# A minibinder against methylmalonyl-CoA mutase

The binder covers a patch of loops and neighbouring helices on methylmalonyl-CoA mutase from a Dehalococcoidia bacterium. This surface mixes nonpolar side chains, exposed backbone and several acidic residues.

The target sequence, which may be one domain of the enzyme: MSKNGTQRVLLVKHWIDIHDRGLRLIATRCKDAGFEVVYASYSRPDEVVKMAVQEDVDVIGMSFFTSAYEEHLPKVMQGLKENKMGHVMVVLGGVIPDEDHESLKAQGVREIYGPGSDINGFIELIKAEVKK

The starting design, a minibinder of 65 residues: MRVLAARRRGKYVYVDFEAPFGEKLTRVILLEEADGYEMELGDNYRLRVRLEGEDVIAEIEELPQ

The predicted pose of the binder on its target:
């Protein structure tokens, strides 16, 4: 276990993105790396905030194969801030056009993982930057 | 749920569709994967995409209950 306990990772997808094999694989790899993982679907962005608060998570990974991040990400970021969880690392995954990456990172997204990205990079990022 | 528009730009295909409750969303697909693309949208629908030259043809079908 790490010096500060076990990092907690919330992995979510929007309900419309029913295909979840990739995100389930990521969840499994995170568990194998020693993280505590909450894996869930959501409909409204406030549900993501509620889960993050309830589980006291250190990291949120949000998977998108639609444009839902355009509306949902700002609401999640604001909800985290309002709940004194502005320290939580937020990453995005899925198919997110390159032209949107700079704006999303300006909103506080730490990293964006496209198709074929190496999951070990995500795990290493958590180990390096998330202190518990 | 139905397709509103489909287009290709750069290395992506964008399919605009109307979700239940009237929400308008865009499915984003890598162009290299778009011809013959099939993916579920929620529990009850499937998006199918194919390319005809420069045109994108997209359809949403309701899945059997």
């Amino acid at each position: 276990m790490s010096k500060n306990g076990t990092q907690r990772v919330l992995l979510v997808k929007h309900w419309i993105d029913i295909h979840d094999r990739g995100l389930r694989l990521i969840a499994t790899r995170c568990k194998d790396a020693g993280f505590e993982v909450v894996y869930a679907s959501y409909s409204r962005p406030d549900e993501v905030v509620k889960m993050a608060v309830q589980e006291d998570v250190d990291v949120i990974g949000m998977s998108f194969f639609t444009s839902a991040y355009e509306e949902h990400l700002p609401k999640v970021m604001q909800g985290l801030k309002e709940n004194k969880m502005g320290h939580v690392m937020v990453v995005l995954g899925g198919v997110i056009p390159d032209e949107d990456h700079e704006s999303l990172k300006a909103q506080g997204v730490r990293e964006i993982y496209g198709p074929g990205s190496d999951i070990n990079g995500f795990i290493e990022l958590i180990k390096a930057e998330v202190k518990k | 749920m139905r397709v509103l528009a489909a287009r290709r730009r750069g290395k992506y295909v964008y399919v605009d569709f109307e979700a239940p409750f009237g929400e308008k969303l865009t499915r984003v697909i890598l162009l290299e994967e778009a011809d013959g693309y099939e993916m579920e949208l929620g529990d009850n629908y499937r998006l199918r995409v194919r390319l005809e030259g420069e045109d994108v043809i997209a359809e949403i079908e309701e899945l059997p209950q």

The binder meets this patch with four strands and their connecting loops. Each candidate makes one substitution in the working design, meaning the best design so far, and is compared with it. All structures and binding outcomes here are predictions, with no affinity measurements behind them.

## Strands 2 and 3 and the loop after strand 4

What does Y12→I do on the binder's strand 2? Computed binding goes down sharply. The tyrosine lies against target V95 and P97 and hydrogen-bonds to D98, including its backbone. Isoleucine has neither the ring nor the hydroxyl, which probably costs both kinds of contact, though the candidate cannot be placed reliably on the target. Y12 stays.

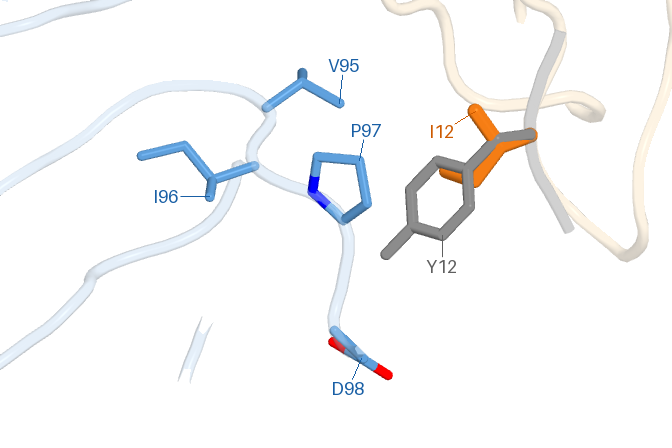
Y12→I beside target V95, I96, P97 and D98, with the old side chain in gray, the new one in orange and target residues in blue. Each close-up shows one of several predicted models, with close polar atoms joined by dashes; a bond that most other predictions lack is treated as absent in the text.

How does L25→V fare on strand 3? It is expected to reduce affinity and is set aside. Leucine rests against target I16 and A68. Valine is shorter and branches closer to the backbone, so it may fall short of that surface; its own contacts are uncertain.

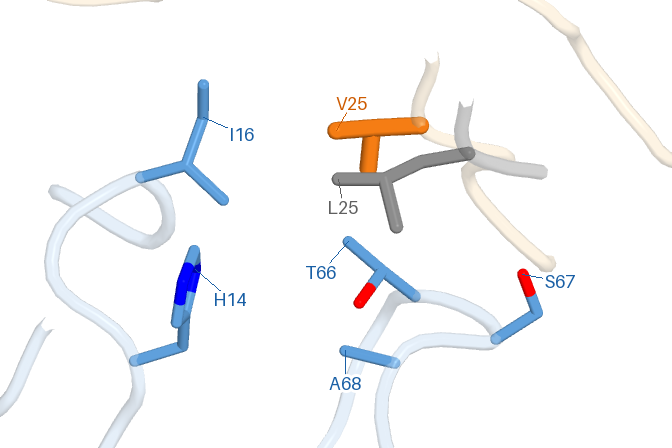
L25→V with target H14, I16, T66, S67 and A68.

What follows from V28→K, further along the same strand? The predicted effect is strongly negative, so valine is kept. V28 forms a backbone hydrogen bond with the backbone of target F65, while its side chain meets V95 and P97. No dependable complex emerges with lysine, plausibly because it brings a long, charged side chain into a nonpolar spot.

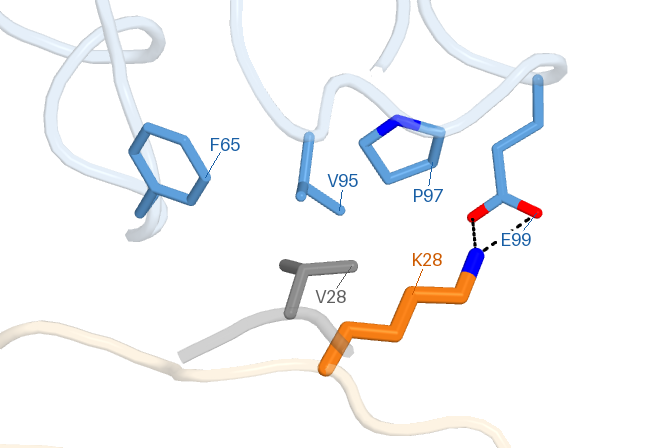
V28→K with target F65, V95, P97 and E99.

What about G42→R, in the loop after strand 4? This candidate is inferior by the score and is dropped. The glycine pairs its backbone with that of target I16. A bulky side chain may crowd this close approach or change the loop's shape, but the new arrangement is too uncertain to tell.

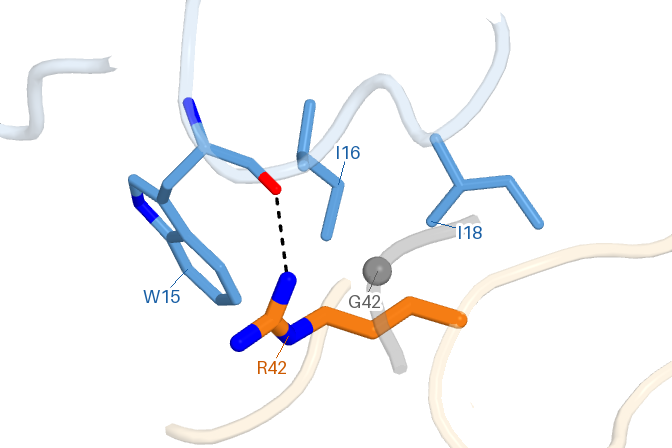
G42→R near target W15, I16 and I18.

Back on strand 2, how does Y12→F compare? It is predicted to diminish binding, though less than isoleucine does, and is not adopted. Phenylalanine keeps a ring that could cover target V95 and P97 but lacks the hydroxyl for bonding to D98. Without a trustworthy structure, the inference is that both ring and hydroxyl contribute.

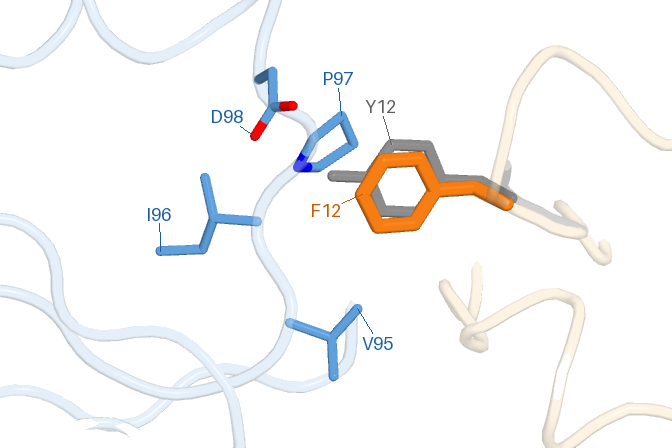
Y12→F with target V95, I96, P97 and D98.

## Across strands 1, 2 and 3

Does R9→N on strand 1 make a difference? Computed binding is essentially unchanged, and the working design keeps arginine. R9 forms a salt bridge with target E99, whereas asparagine makes no lasting contact. The bridge seems to add little, as is common for charge pairs that compete with water.

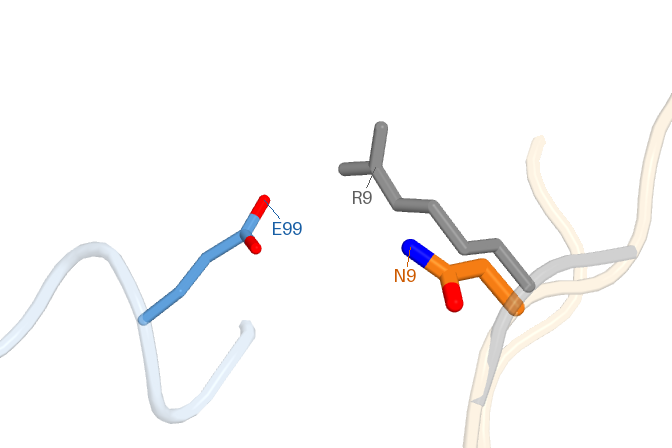
R9→N opposite target E99.

What is the effect of F17→K on strand 2? Computed binding goes down, so F17 remains. Its ring lies on target I16 and T66. The lysine candidate has no well-defined position on the target, and a flexible, charged chain is probably a poor replacement for that broad nonpolar face.

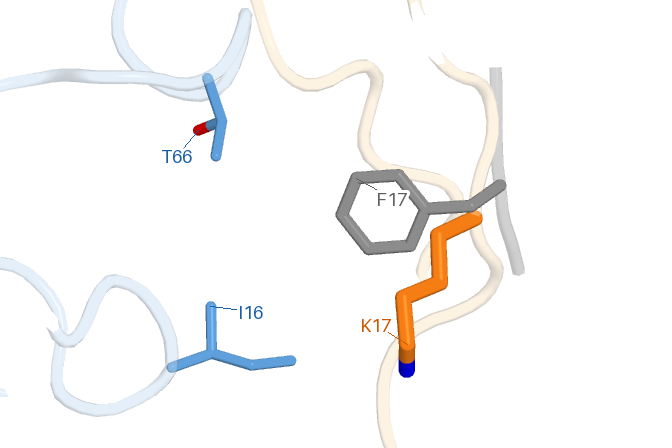
F17→K beside target I16 and T66.

Where does Y12→L stand? It is far inferior by the score and is discarded. Leucine's contacts cannot be read with confidence, but its side chain cannot reproduce tyrosine's hydrogen bonds to target D98. Since it also does worse than phenylalanine, target V95 and P97 appear to prefer a flat ring to a branched hydrocarbon.

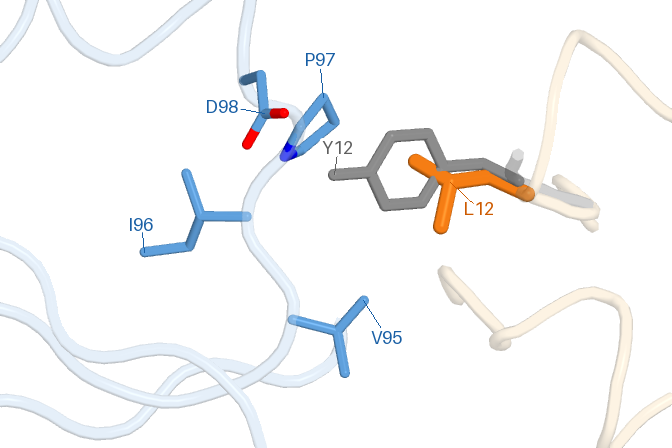
Y12→L with target V95, I96, P97 and D98.

What happens with L25→D on strand 3? It is expected to reduce affinity greatly, and leucine stays. The nonpolar partner of target I16 and A68 gives way to a short, charged side chain. Stripping water from a carboxylate is costly, which may explain the result, although no reliable bound structure shows it.

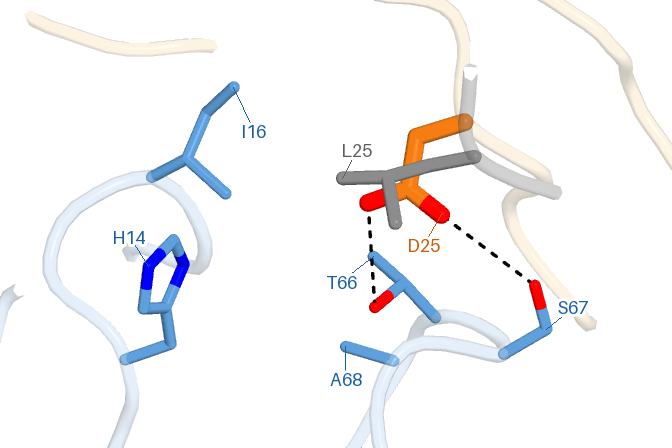
L25→D with target H14, I16, T66, S67 and A68.

How does the charge reversal R27→D play out on that strand? The predicted effect is negative, and it is not carried forward. Arginine forms a salt bridge with target D17 and leans on F65. Aspartate would presumably repel D17 and offer F65 less surface, but its placement is unresolved.

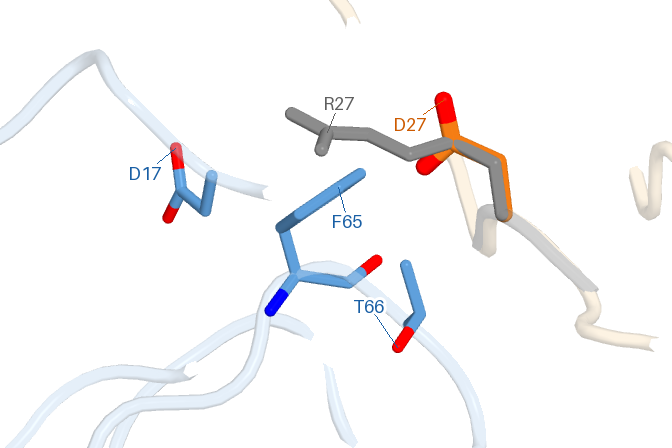
R27→D near target D17, F65 and T66.

What does Y12→R bring? Computed binding goes down steeply, leaving tyrosine in place. Arginine could in principle pair with target D98 or E99, yet no convincing complex appears. A complementary charge seems unable to replace tyrosine's fit over V95 and P97 and its hydrogen bonds to D98.

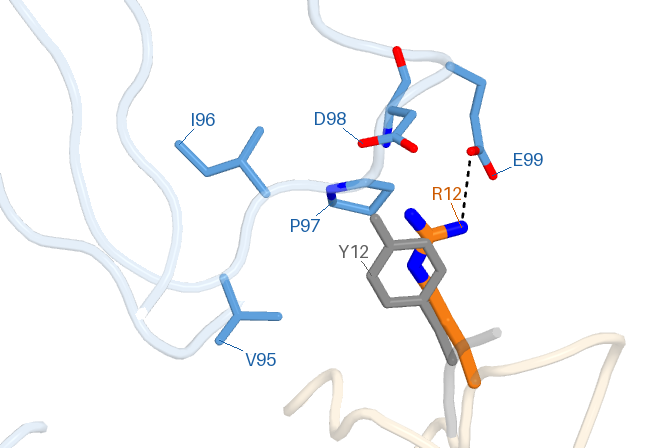
Y12→R with target V95, I96, P97, D98 and E99.

And L25→A? It is predicted to diminish binding severely and is rejected. The bound arrangement is again unclear, but a lone methyl group is unlikely to fill leucine's space beside target I16 and A68. The decline from leucine to valine to alanine suggests that nonpolar bulk matters here, perhaps for the binder's own fold as well.

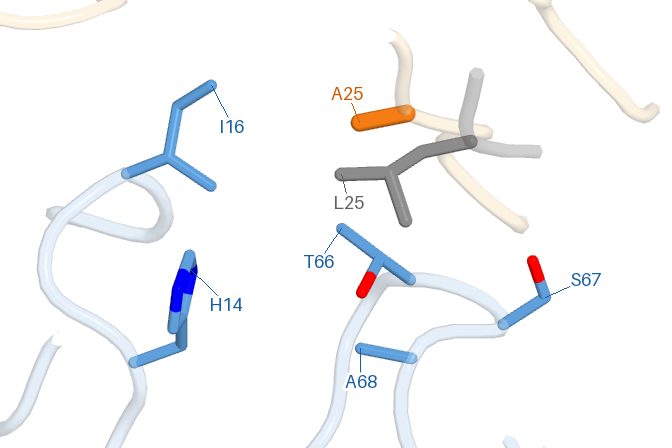
L25→A with target H14, I16, T66, S67 and A68.

How does alanine do at another strand 3 position, in V28→A? The candidate is inferior by the score, so the working design is unchanged. Alanine could still make the backbone bond to target F65, though the model is too unsure to confirm it. Reduced contact with V95 and P97 is the likely cost.

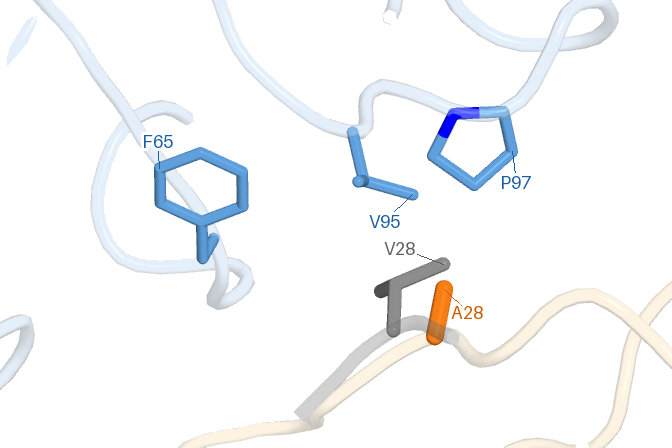
V28→A beside target F65, V95 and P97.

## Around the target loop from W15 to D20

What comes of P20→E on the binder's strand 2? The predicted effect is about neutral, and proline is retained. P20 touches target W15, while glutamate finds no consistent partner. Meanwhile, target I16 loses its contact with binder L25 and gains one with binder L41. Either the W15 contact is worth little or this rearrangement offsets its loss.

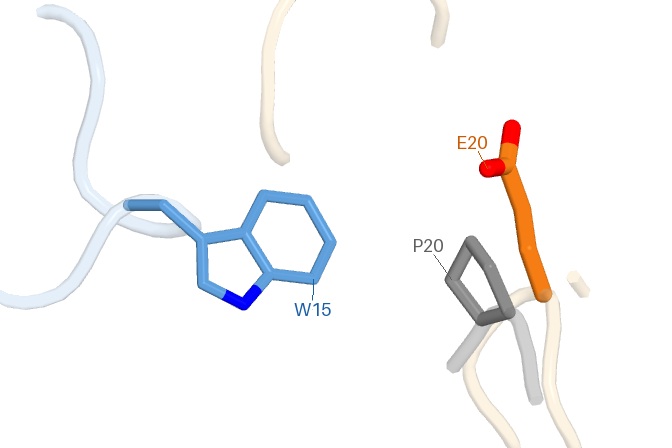
P20→E next to target W15.

What does D43→S do in the loop after strand 4? Computed binding goes up sharply, and this candidate becomes the working design. The residue's own contacts do not explain the gain: aspartate only grazes target I18, and serine only grazes H19. The new interactions appear elsewhere. Binder R27 adds a salt bridge to target D20, binder M39 settles against that same aspartate, and binder E40 hydrogen-bonds to target H19. Removing a negative charge near an acidic target loop may let this part of the binder sit closer, or serine may favor a different loop shape.

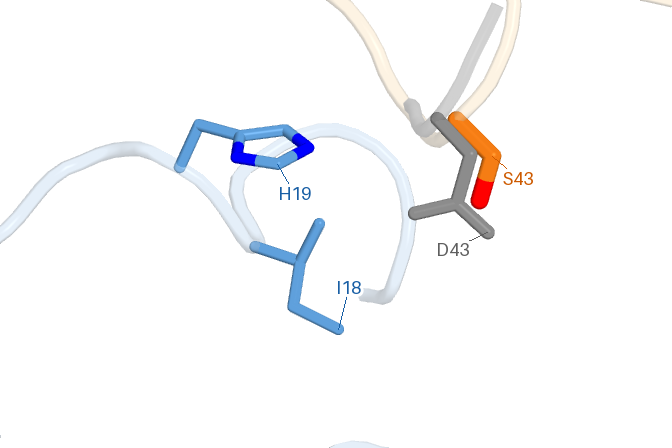
D43→S near target I18 and H19.

With S43 in place, how does R27→V fare? It is expected to reduce affinity substantially, so arginine stays. R27 now bridges target D17 and D20 and rests on F65, whereas valine merely brushes F65 and T66. Binder M39 shifts from target D20 to D17, binder E40 loses its hydrogen bond to target H19, and binder F17 loses target T66. The long, positive side chain thus appears to hold a wider set of contacts in position.

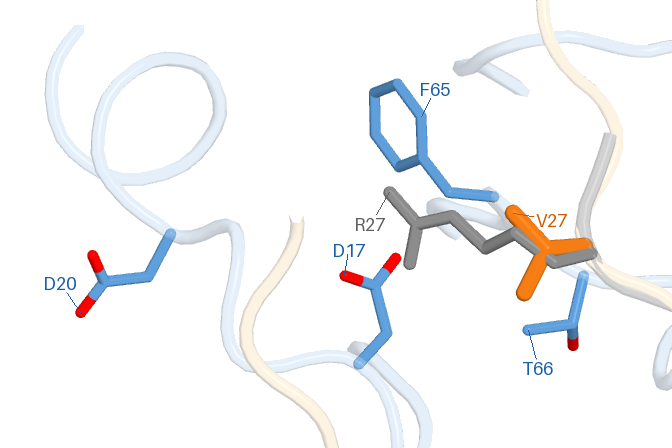
R27→V with target D17, D20, F65 and T66.

## The patch at target V95 and P97

What is the result of V28→I on strand 3? It is predicted to boost binding and joins S43 in the working design. Isoleucine keeps the backbone bond to target F65 and the contacts with V95 and P97, and it also reaches T66 and Y69. Elsewhere, binder L41 replaces L25 against target I16. Taken with the lysine and alanine results, this suggests a nonpolar space that valine leaves partly empty and one more carbon fills better.

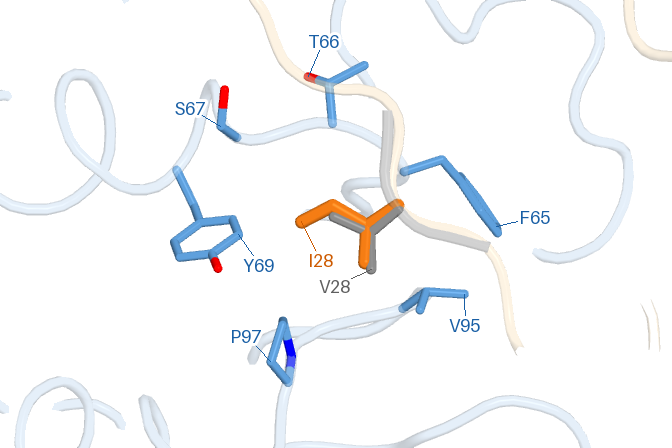
V28→I with target F65, T66, S67, Y69, V95 and P97.

How does Y12→V perform in this working design? The predicted effect is large and negative, and tyrosine is kept. Valine has no persistent contact with the target, giving up both the packing against V95 and P97 and the hydrogen bonds to D98. Binder K11 also loses its salt bridge to target D98. Binder L30 gains contact with target V95, and binder R27 bonds to the backbone of target F65, but these apparently cannot compensate. Valine is probably too short for this site, and it lacks a hydroxyl.

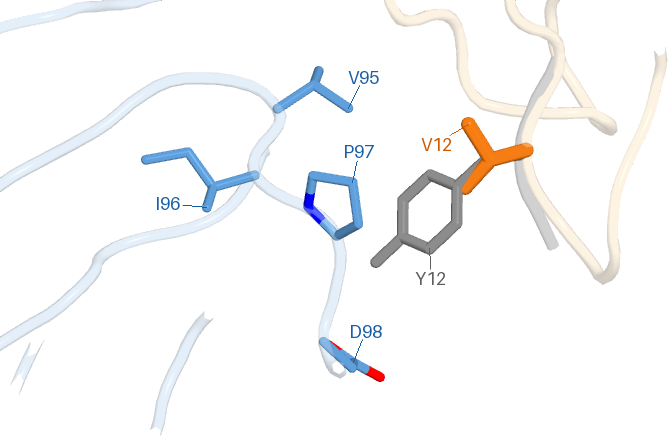
Y12→V with target V95, I96, P97 and D98.

## The whole interface

The best design overall carries V28→I + D43→S and is far superior to the starting design by the score. Its interface is modelled with confidence.

Its sequence: MRVLAARRRGKYVYVDFEAPFGEKLTRIILLEEADGYEMELGSNYRLRVRLEGEDVIAEIEELPQ

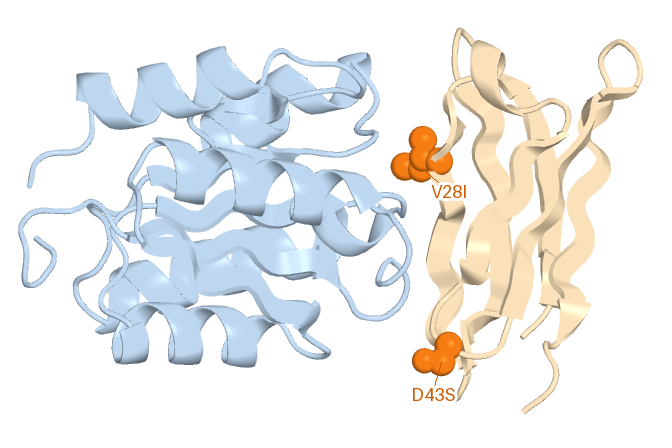
The final complex, with the target in pale blue, the binder in pale orange and the side chains changed by V28→I + D43→S as orange spheres.

The predictions favor a binder that pairs with the target's exposed backbone and surrounds those bonds with well-fitted side chains. Binder T26, I28 and G42 make backbone hydrogen bonds with target S67, F65 and I16, respectively. At position 28, isoleucine is the best of the residues tried. Position 12 favors tyrosine, whose ring covers target V95 and P97 and whose hydroxyl can bond to D98. Phenylalanine is preferred at 17 and leucine at 25, although each is tested only in the starting design.

Facing the target's acidic D17 and D20, the predictions favor arginine at binder position 27, along with small, neutral serine over aspartate at 43. Binder R9 and P20 look more tolerant, on the evidence of one substitution each.

The changes to avoid, as far as computed binding goes, are replacing Y12 or R27, shrinking the side chain at 25 or 28, putting charge at the nonpolar positions 17, 25 and 28, and exchanging G42 for a bulky residue such as arginine.